Reading a nanobody interface against a SiaC family protein

Target sequence: MKPLTIKATRQSPEIYLDAEDGIMKFTGKSRPEDALLFYEPVITWIKQYANNPQPQTKVVFNLEYFNSSTTKVFKSFFECLCQIKEQAKALIIEWHYHEDDEDMQDVGEELASLYGLPFTFIAYNS

Starting nanobody sequence: DVQLQASGGGSVQAGGSLRLSCVASQNISNVNVLGWYRQVPGSQRERVALILPFSTKYAGSVEGRFTISRDNAKNSIYLQMNNLKPEDSAVYYCRARFGVFYWGQGTQVTVSS

A model of the two together, with the target as the first chain:
Amino acid sequence: MKPLTIKATRQSPEIYLDAEDGIMKFTGKSRPEDALLFYEPVITWIKQYANNPQPQTKVVFNLEYFNSSTTKVFKSFFECLCQIKEQAKALIIEWHYHEDDEDMQDVGEELASLYGLPFTFIAYNS
Amino acid sequence: DVQLQASGGGSVQAGGSLRLSCVASQNISNVNVLGWYRQVPGSQRERVALILPFSTKYAGSVEGRFTISRDNAKNSIYLQMNNLKPEDSAVYYCRARFGVFYWGQGTQVTVSS
């Protein structure tokens, strides 16, 4: 699989997906006009990756904000992460949030609990 | 810019009920996080109730008595307050996150014993 790279905009995050290194990174803000259309290549990519994942997969969420339409699309993404975990492969999920952002911390904790996924919470300060 | 208009406060006897409403000037259907906060003079604003993408959270002092809800069709956020206590007396503020936080101007709740 070739790496998938999407440059950030004011409405959408920077995305880097690399099957060879087992790395997925999301950085910025997510409020795309059509979340299904924007994330379609990302969801297609992770479904294929999850069929034969690397021995270790690292996922980094560094999202300053995301809206409800993004959350709905992320359901499919997190289900694929559960599939990787069920294959007894190592899965490292980092949830980055600003130390003053209680909301983003709470959202991350909710997602970890809902999907039974091992989040590492990383507070940052600017 | 987003404006939030909170209403429904008033005076009530202990054990009574009130329903707070908050109407947003923009569509809230795509907003992940909505909340109600309260403030007593001389204290910091405290979180009372929060809507998250898949659940709700409540301050321990109001759990089981207060219910937060939303009606996307009416661009409204609600706080149903049952079994009110004098300790619940405060100015109540709604908050919505449209990228950045927007606050309502508050509605006074006064509970007498």

The target is a Salinivirgaceae protein containing a SiaC family regulatory phosphoprotein domain. Residues are numbered sequentially along each chain, with no antibody scheme. All structures and binding effects here are evaluated by computer, and none is measured.

The site has a loop running from Y65 to N67, a helical stretch bearing S68, S69 and T71, and a helix that mixes the acids D103, D106 and E110 with the nonpolar V107, L111 and L114. The binder's CDR1 hydrogen-bonds around target S68. Its CDR2 lies along the acidic helix, and its CDR3 meets target Y65, D101 and D103. Each mutant is built from the best design so far and compared with it.

Our model suggests that N30→D + F54→S greatly hinders recognition of the target. In CDR1, N30 hydrogen-bonds to the backbone of target S68 and S69, while in CDR2, F54 rests against target T71, E110, L111 and L114. The mutant docks differently, with D30 making no lasting contact and S54 only grazing target S113. Losing an amide donor and an aromatic ring together leaves the blame unassigned.

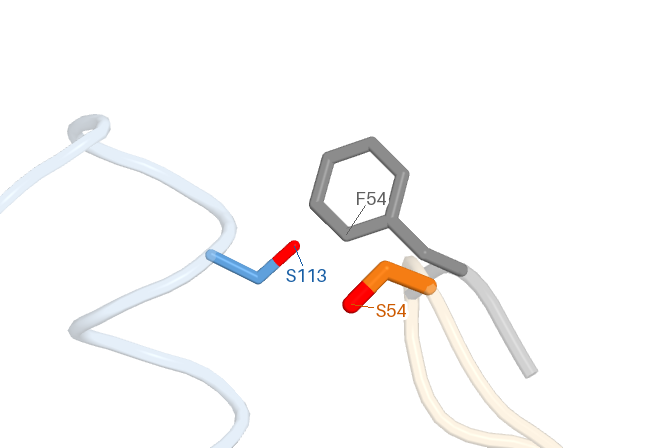
F54→S near target S113, with the old binder laid onto the new pose; in close-ups the old side chain is gray, the new one orange and the target blue. Each close-up shows one of several predicted models, with close polar atoms joined by dashes; a bond that most other predictions lack is treated as absent in the text.

When L52→N is applied, contact with the target should weaken sharply. Binder L52, in CDR2, lies against target D106 and E110, and with asparagine the model cannot place the binder reliably. Even acidic residues offer nonpolar carbon atoms below their charged tips, and leucine probably covers these better than a polar amide can.

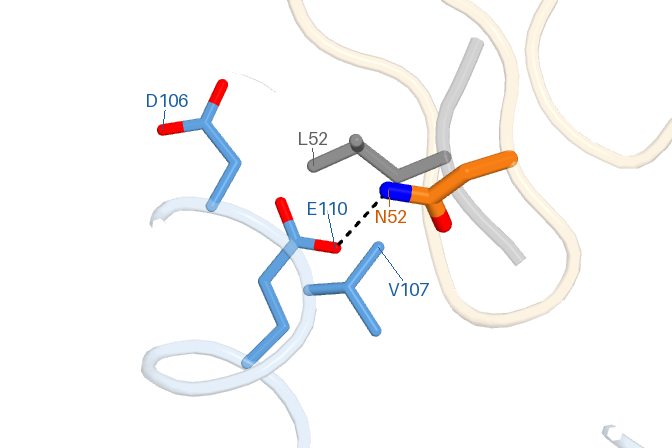
L52→N with target D106, V107 and E110.

For F54→N + G99→R, the predicted result is a large loss of binding. The binder moves to another pose, where N54 hydrogen-bonds to target S113 in place of the ring's broad packing. In CDR3, G99 only brushes target Y65, and R99 finds no stable partner. A polar contact seems a poor exchange for the ring, though the arginine may contribute to the loss.

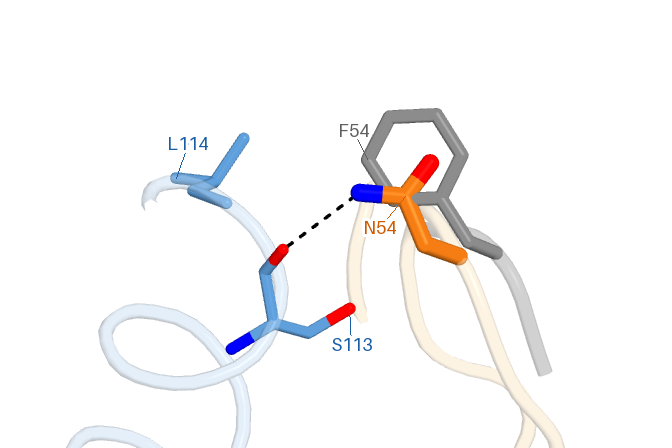
F54→N with target S113 and L114, the old binder laid onto the new pose.

Probably, N32→T + G99→S leaves the binder holding the target less tightly. In CDR1, N32 hydrogen-bonds to the backbone of target F66 and N67 and to S68 and T71. The shorter threonine still packs against the target but keeps only the F66 bond, while binder S99 just skims target R31 and Y65. The thinner network is a plausible cause, although this pair cannot establish it.

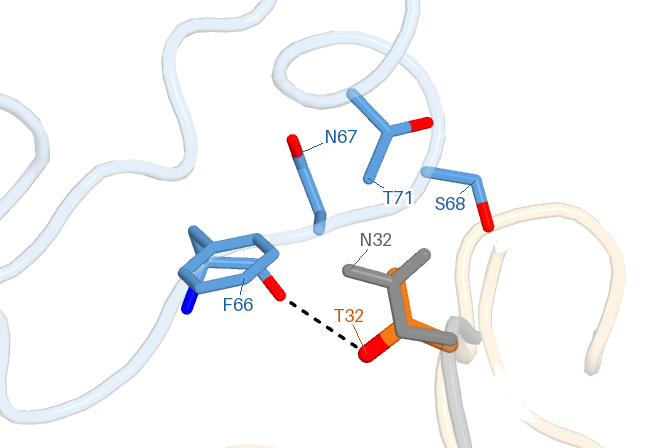
N32→T with target F66, N67, S68 and T71.

When P53→S + S55→V is introduced, modelled binding declines steeply. Both positions are in CDR2. The proline sits against target V107, whereas its replacement lies against target S68. Valine still touches target E110 but lacks the hydrogen bonds that binder S55 makes to it, and the backbone of binder F54 loses its E110 bond too. The loop appears to lose its grip on that glutamate.

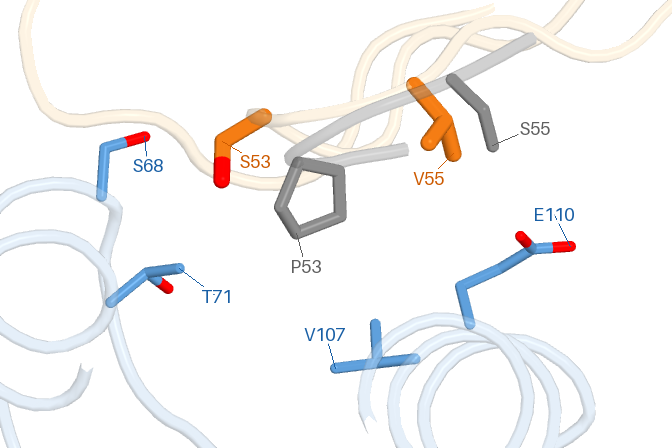
P53→S + S55→V with target S68, T71, V107 and E110.

Our model suggests that S29→G + P53→S hinders recognition. Binder position 29, in CDR1, hardly reaches target S68 either way. S53 trades packing against target V107 for a backbone hydrogen bond to E110, while binder F54 leaves target L111 and CDR1 loses bonds to target N67 and S68. Proline restricts the backbone and glycine frees it, so both mutations could loosen their loops.

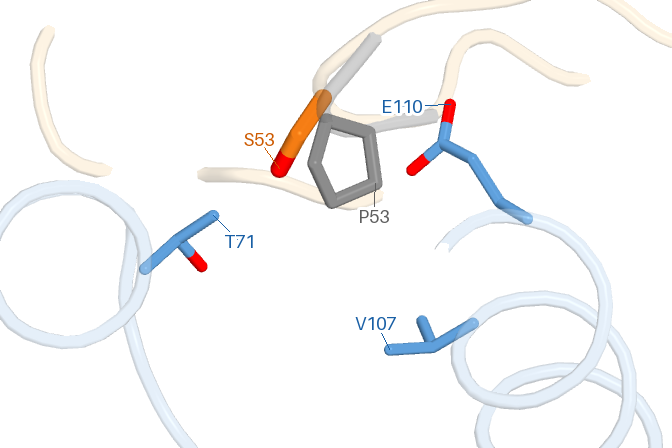
P53→S with target T71, V107 and E110.

With P53→D + R97→Y, contact with the target should weaken greatly. D53 hydrogen-bonds to target S68 and T71, the partners of CDR1, and binder V31 and N32 lose their bonds to S68. In CDR3, tyrosine keeps the arginine's contacts with target E64 and Y65 but cannot make its salt bridge to target D101. New hydrogen bonds may be worth little when they displace existing ones.

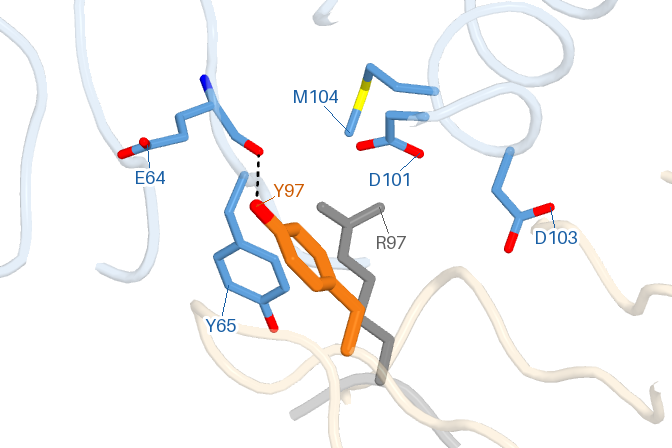
R97→Y with target E64, Y65, D101, D103 and M104.

For L50→N + P53→K, the computed outcome is a large loss of binding. Binder L50, in CDR2, only grazes target D103 and D106, and P53 covers target V107. The mutant has no reliable pose, so there are no new contacts to read. Lysine might seem suited to an acidic helix, but here it replaces a compact ring at a nonpolar spot, and its effect cannot be separated from the asparagine's.

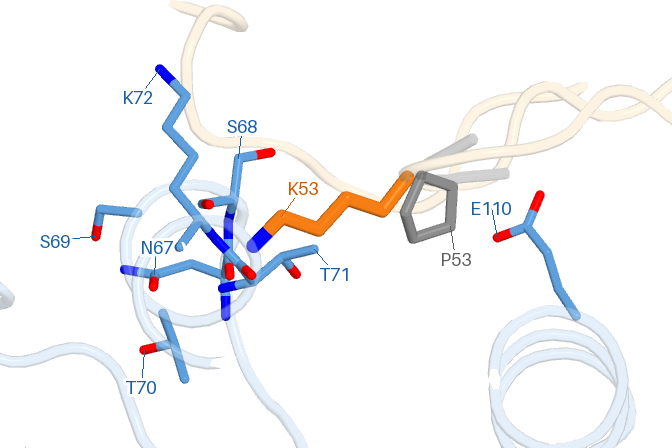
P53→K laid onto the earlier design's pose, with target N67 through K72 and E110.

Probably, G99→D leaves the binder holding the target more tightly. Glycine offers only a slight touch on target Y65, but aspartate lies against target K29 and forms salt bridges with K29 and R31. The site is largely acidic, yet this loop is basic, which likely explains why a negative charge suits it. D99 is carried forward in the best design so far.

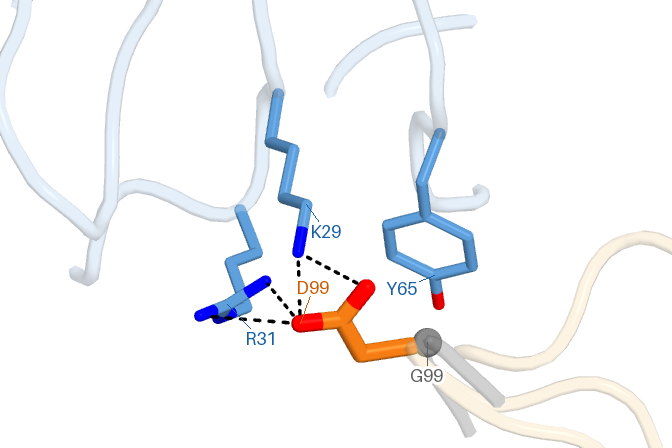
G99→D with target K29, R31 and Y65.

When N30→T + S55→K is introduced, predicted binding declines. T30 keeps the backbone-to-backbone bond with target S68, but loses the asparagine's packing against target N67 and its side-chain bonds to S68 and S69. K55 keeps a backbone bond to target E110 and lies against it, yet gives up the serine's side-chain bond and forms no salt bridge. Opposite charges nearby do not guarantee an ion pair.

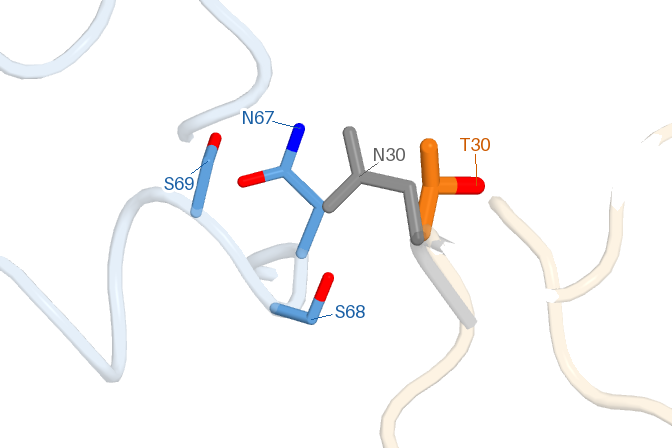
N30→T with target N67, S68 and S69.

Our model suggests that R97→L greatly hinders recognition. In the best design so far, binder R97 bonds to the backbone of target E64, rests against Y65 and forms salt bridges with D101 and D103. Leucine can make none of these polar contacts, and the predicted pose becomes uncertain. A purely nonpolar side chain seems ill suited to a place beside two carboxylates.

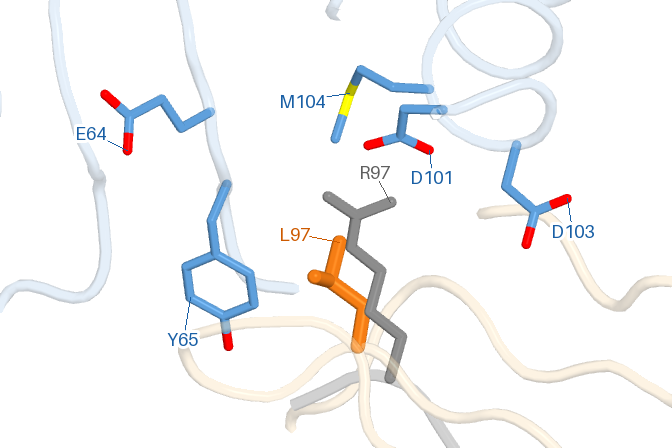
R97→L with target E64, Y65, D101, D103 and M104.

When L52→G + F98→I is applied, contact with the target should weaken sharply. Binder position 98, in CDR3, only skims target Y65 with either residue. Glycine at 52 gives up the packing against target D106 and E110, while binder F54 and S55 lose their backbone bonds to E110 and F54 leaves target L114. The contacts point toward position 52, though two mutations are in play.

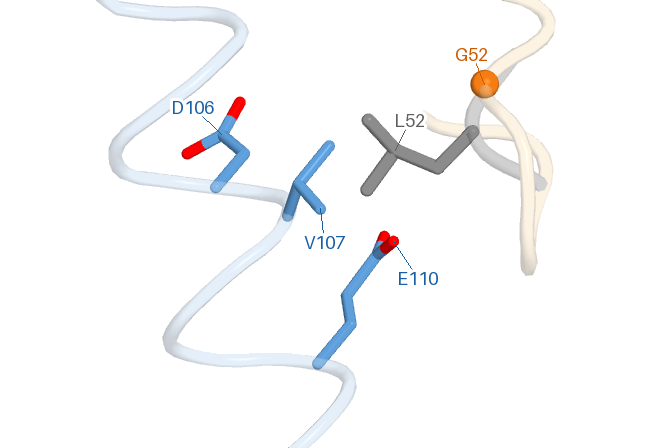
L52→G with target D106, V107 and E110.

For F54→Y + R97→N, the predicted result is a gain in binding. Tyrosine keeps the ring's contacts with target T71, E110, L111 and L114. N97 gives up the salt bridges and the bond to target E64, but stays against target Y65 and hydrogen-bonds to D103, and binder D99 now also rests against Y65. These contacts do not clearly explain the gain, and neither mutation can take sole credit. Both join D99 in the best design so far.

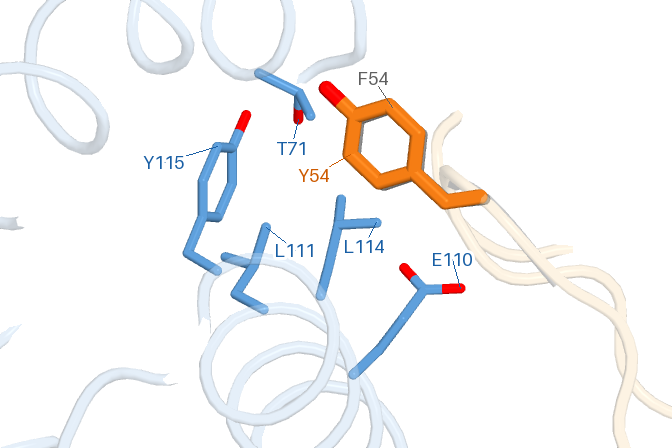
F54→Y with target T71, E110, L111, L114 and Y115.

Probably, L52→N on this new background leaves the binder holding the target far less tightly. This time there is a pose to read, and N52 lies against target V107 instead of D106 and E110. Binder L50 leaves target D106, P53 leaves V107, and N32 loses its bond to T71, although other contacts form. The leucine seems to help seat its neighbours.

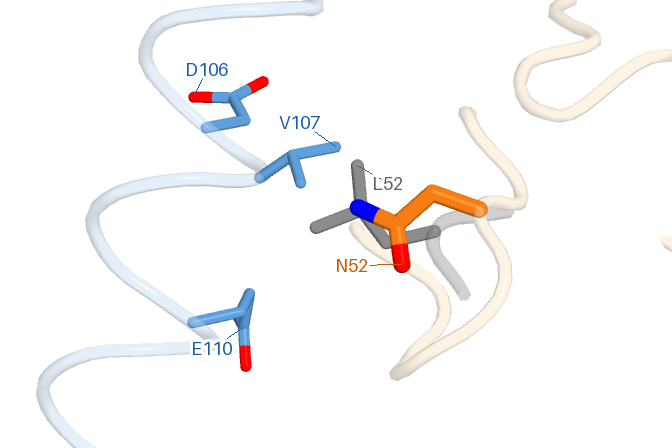
L52→N with target D106, V107 and E110.

When L52→G is introduced alone, modelled binding declines steeply. Glycine has no lasting contact with the target, and binder Y54 and S55 lose their backbone bonds to target E110. This echoes the earlier double mutant and shows that removing the leucine is enough for a large predicted loss. Its bulk probably holds the CDR2 backbone where the glutamate can reach it.

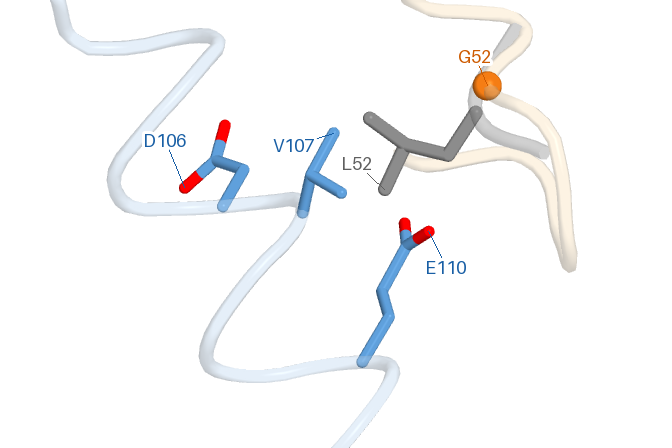
L52→G with target D106, V107 and E110.

Our model suggests that V33→L + N97→R greatly hinders recognition. Binder V33, in CDR1, sits against target D103. In the mutant's different pose, L33 lies against target D106 and E110, and R97 leaves target Y65 and D103 for V107 and a salt bridge with E110. Arginine at 97 fits the original pose in earlier designs, so the larger residue at 33 is a suspect, though it is not tested alone.

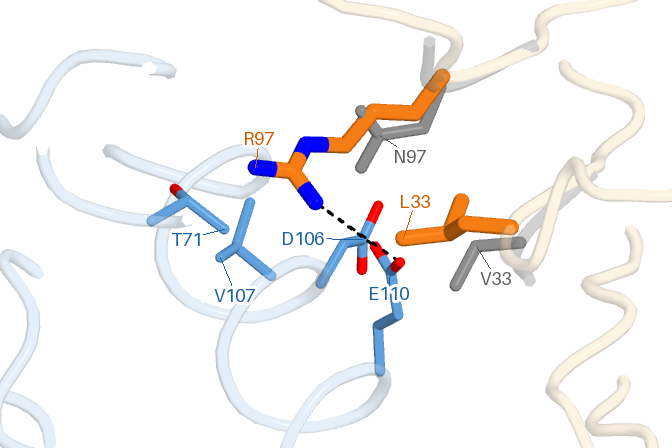
V33→L + N97→R with target T71, D106, V107 and E110, the old binder laid onto the new pose.

With K57→Q, contact with the target should weaken greatly. Binder K57, in CDR2, forms a salt bridge with target D106, and the neutral glutamine finds no steady partner. The pose shifts, and binder N97 loses its hydrogen bond to target D103. This single mutation suggests that the positive charge helps align the binder along the acidic helix.

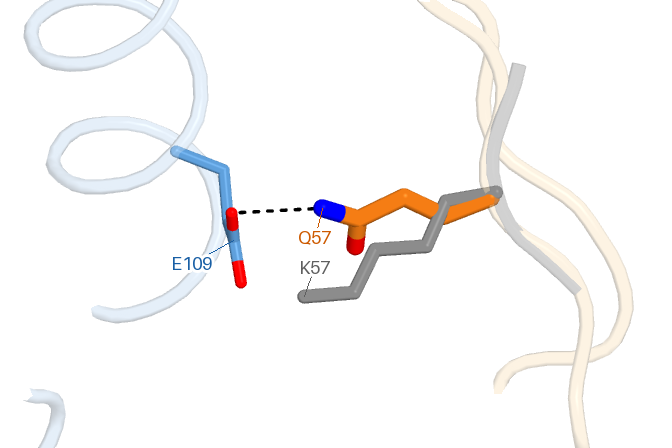
K57→Q with target E109, the old binder laid onto the new pose.

For V33→L + Y54→R, the computed outcome is a large loss of binding. The binder docks differently, and L33 again meets target D106 and E110 instead of D103. R54 abandons the ring's seat and reaches target S113, the L114 backbone and G116. Crowding at 33 or the missing ring could be responsible, since each also features in another mutant with an altered pose.

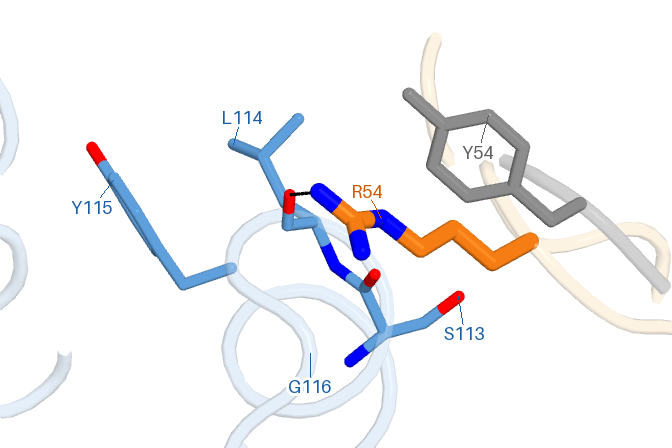
Y54→R with target S113, L114, Y115 and G116, the old binder laid onto the new pose.

Probably, N32→T alone leaves the binder holding the target less tightly. Threonine hydrogen-bonds to the backbone of target F66, N67 and S68, but lacks the asparagine's bond to target T71 and its packing against N67. The T71 bond is also missing in the earlier T32 mutant, which suggests that the longer amide bridges this part of the site better.

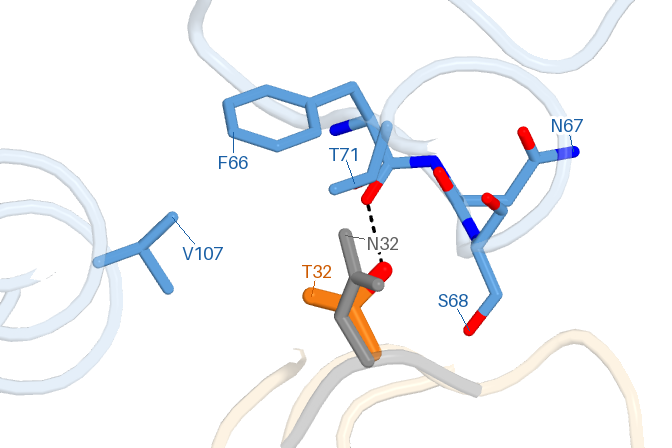
N32→T with target F66, N67, S68, T71 and V107.

The best design overall carries F54→Y + R97→N + G99→D. It is predicted to bind far better than the starting nanobody, with a confidently modelled interface.

Final nanobody sequence: DVQLQASGGGSVQAGGSLRLSCVASQNISNVNVLGWYRQVPGSQRERVALILPYSTKYAGSVEGRFTISRDNAKNSIYLQMNNLKPEDSAVYYCRANFDVFYWGQGTQVTVSS

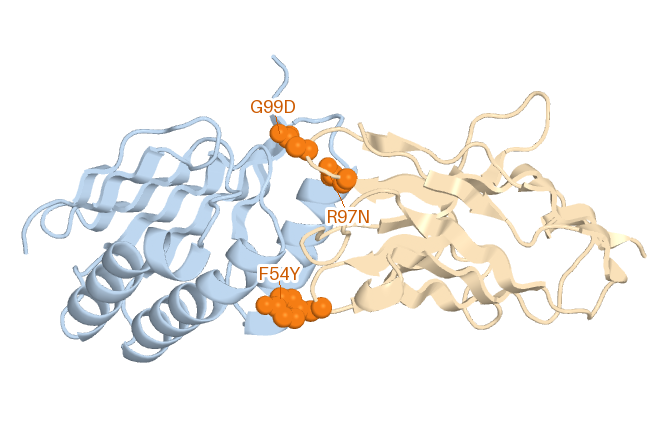
The final complex, with the target pale blue, the binder pale orange and the side chains that differ from the start as orange spheres.

The predictions favor a CDR2 that combines packing with well-placed polar groups. Binder position 52 calls for leucine against target D106 and E110, and 57 for a positive charge facing D106. Evidence from paired mutations also favors proline at binder 53 over target V107, an aromatic ring at 54 against target T71, L111 and L114, and serine at 55 bonding to target E110.

In CDR1, the model prefers asparagine at 32 and, less certainly, asparagine at 30 and the compact valine at 33. In CDR3, it favors aspartate at 99 facing target K29 and R31, and at 97 a side chain able to hydrogen-bond to target D103. Binder R47 and R95 also form salt bridges with the acidic helix, but remain untested.

The predictions argue against glycine or asparagine at binder position 52, leucine at 97 and removing the charge at 57, and they caution against losing the ring at 54 or adding bulk at 33. They favor matching charge locally, with basic binder residues toward the target's acidic helix and an acidic one toward its basic loop.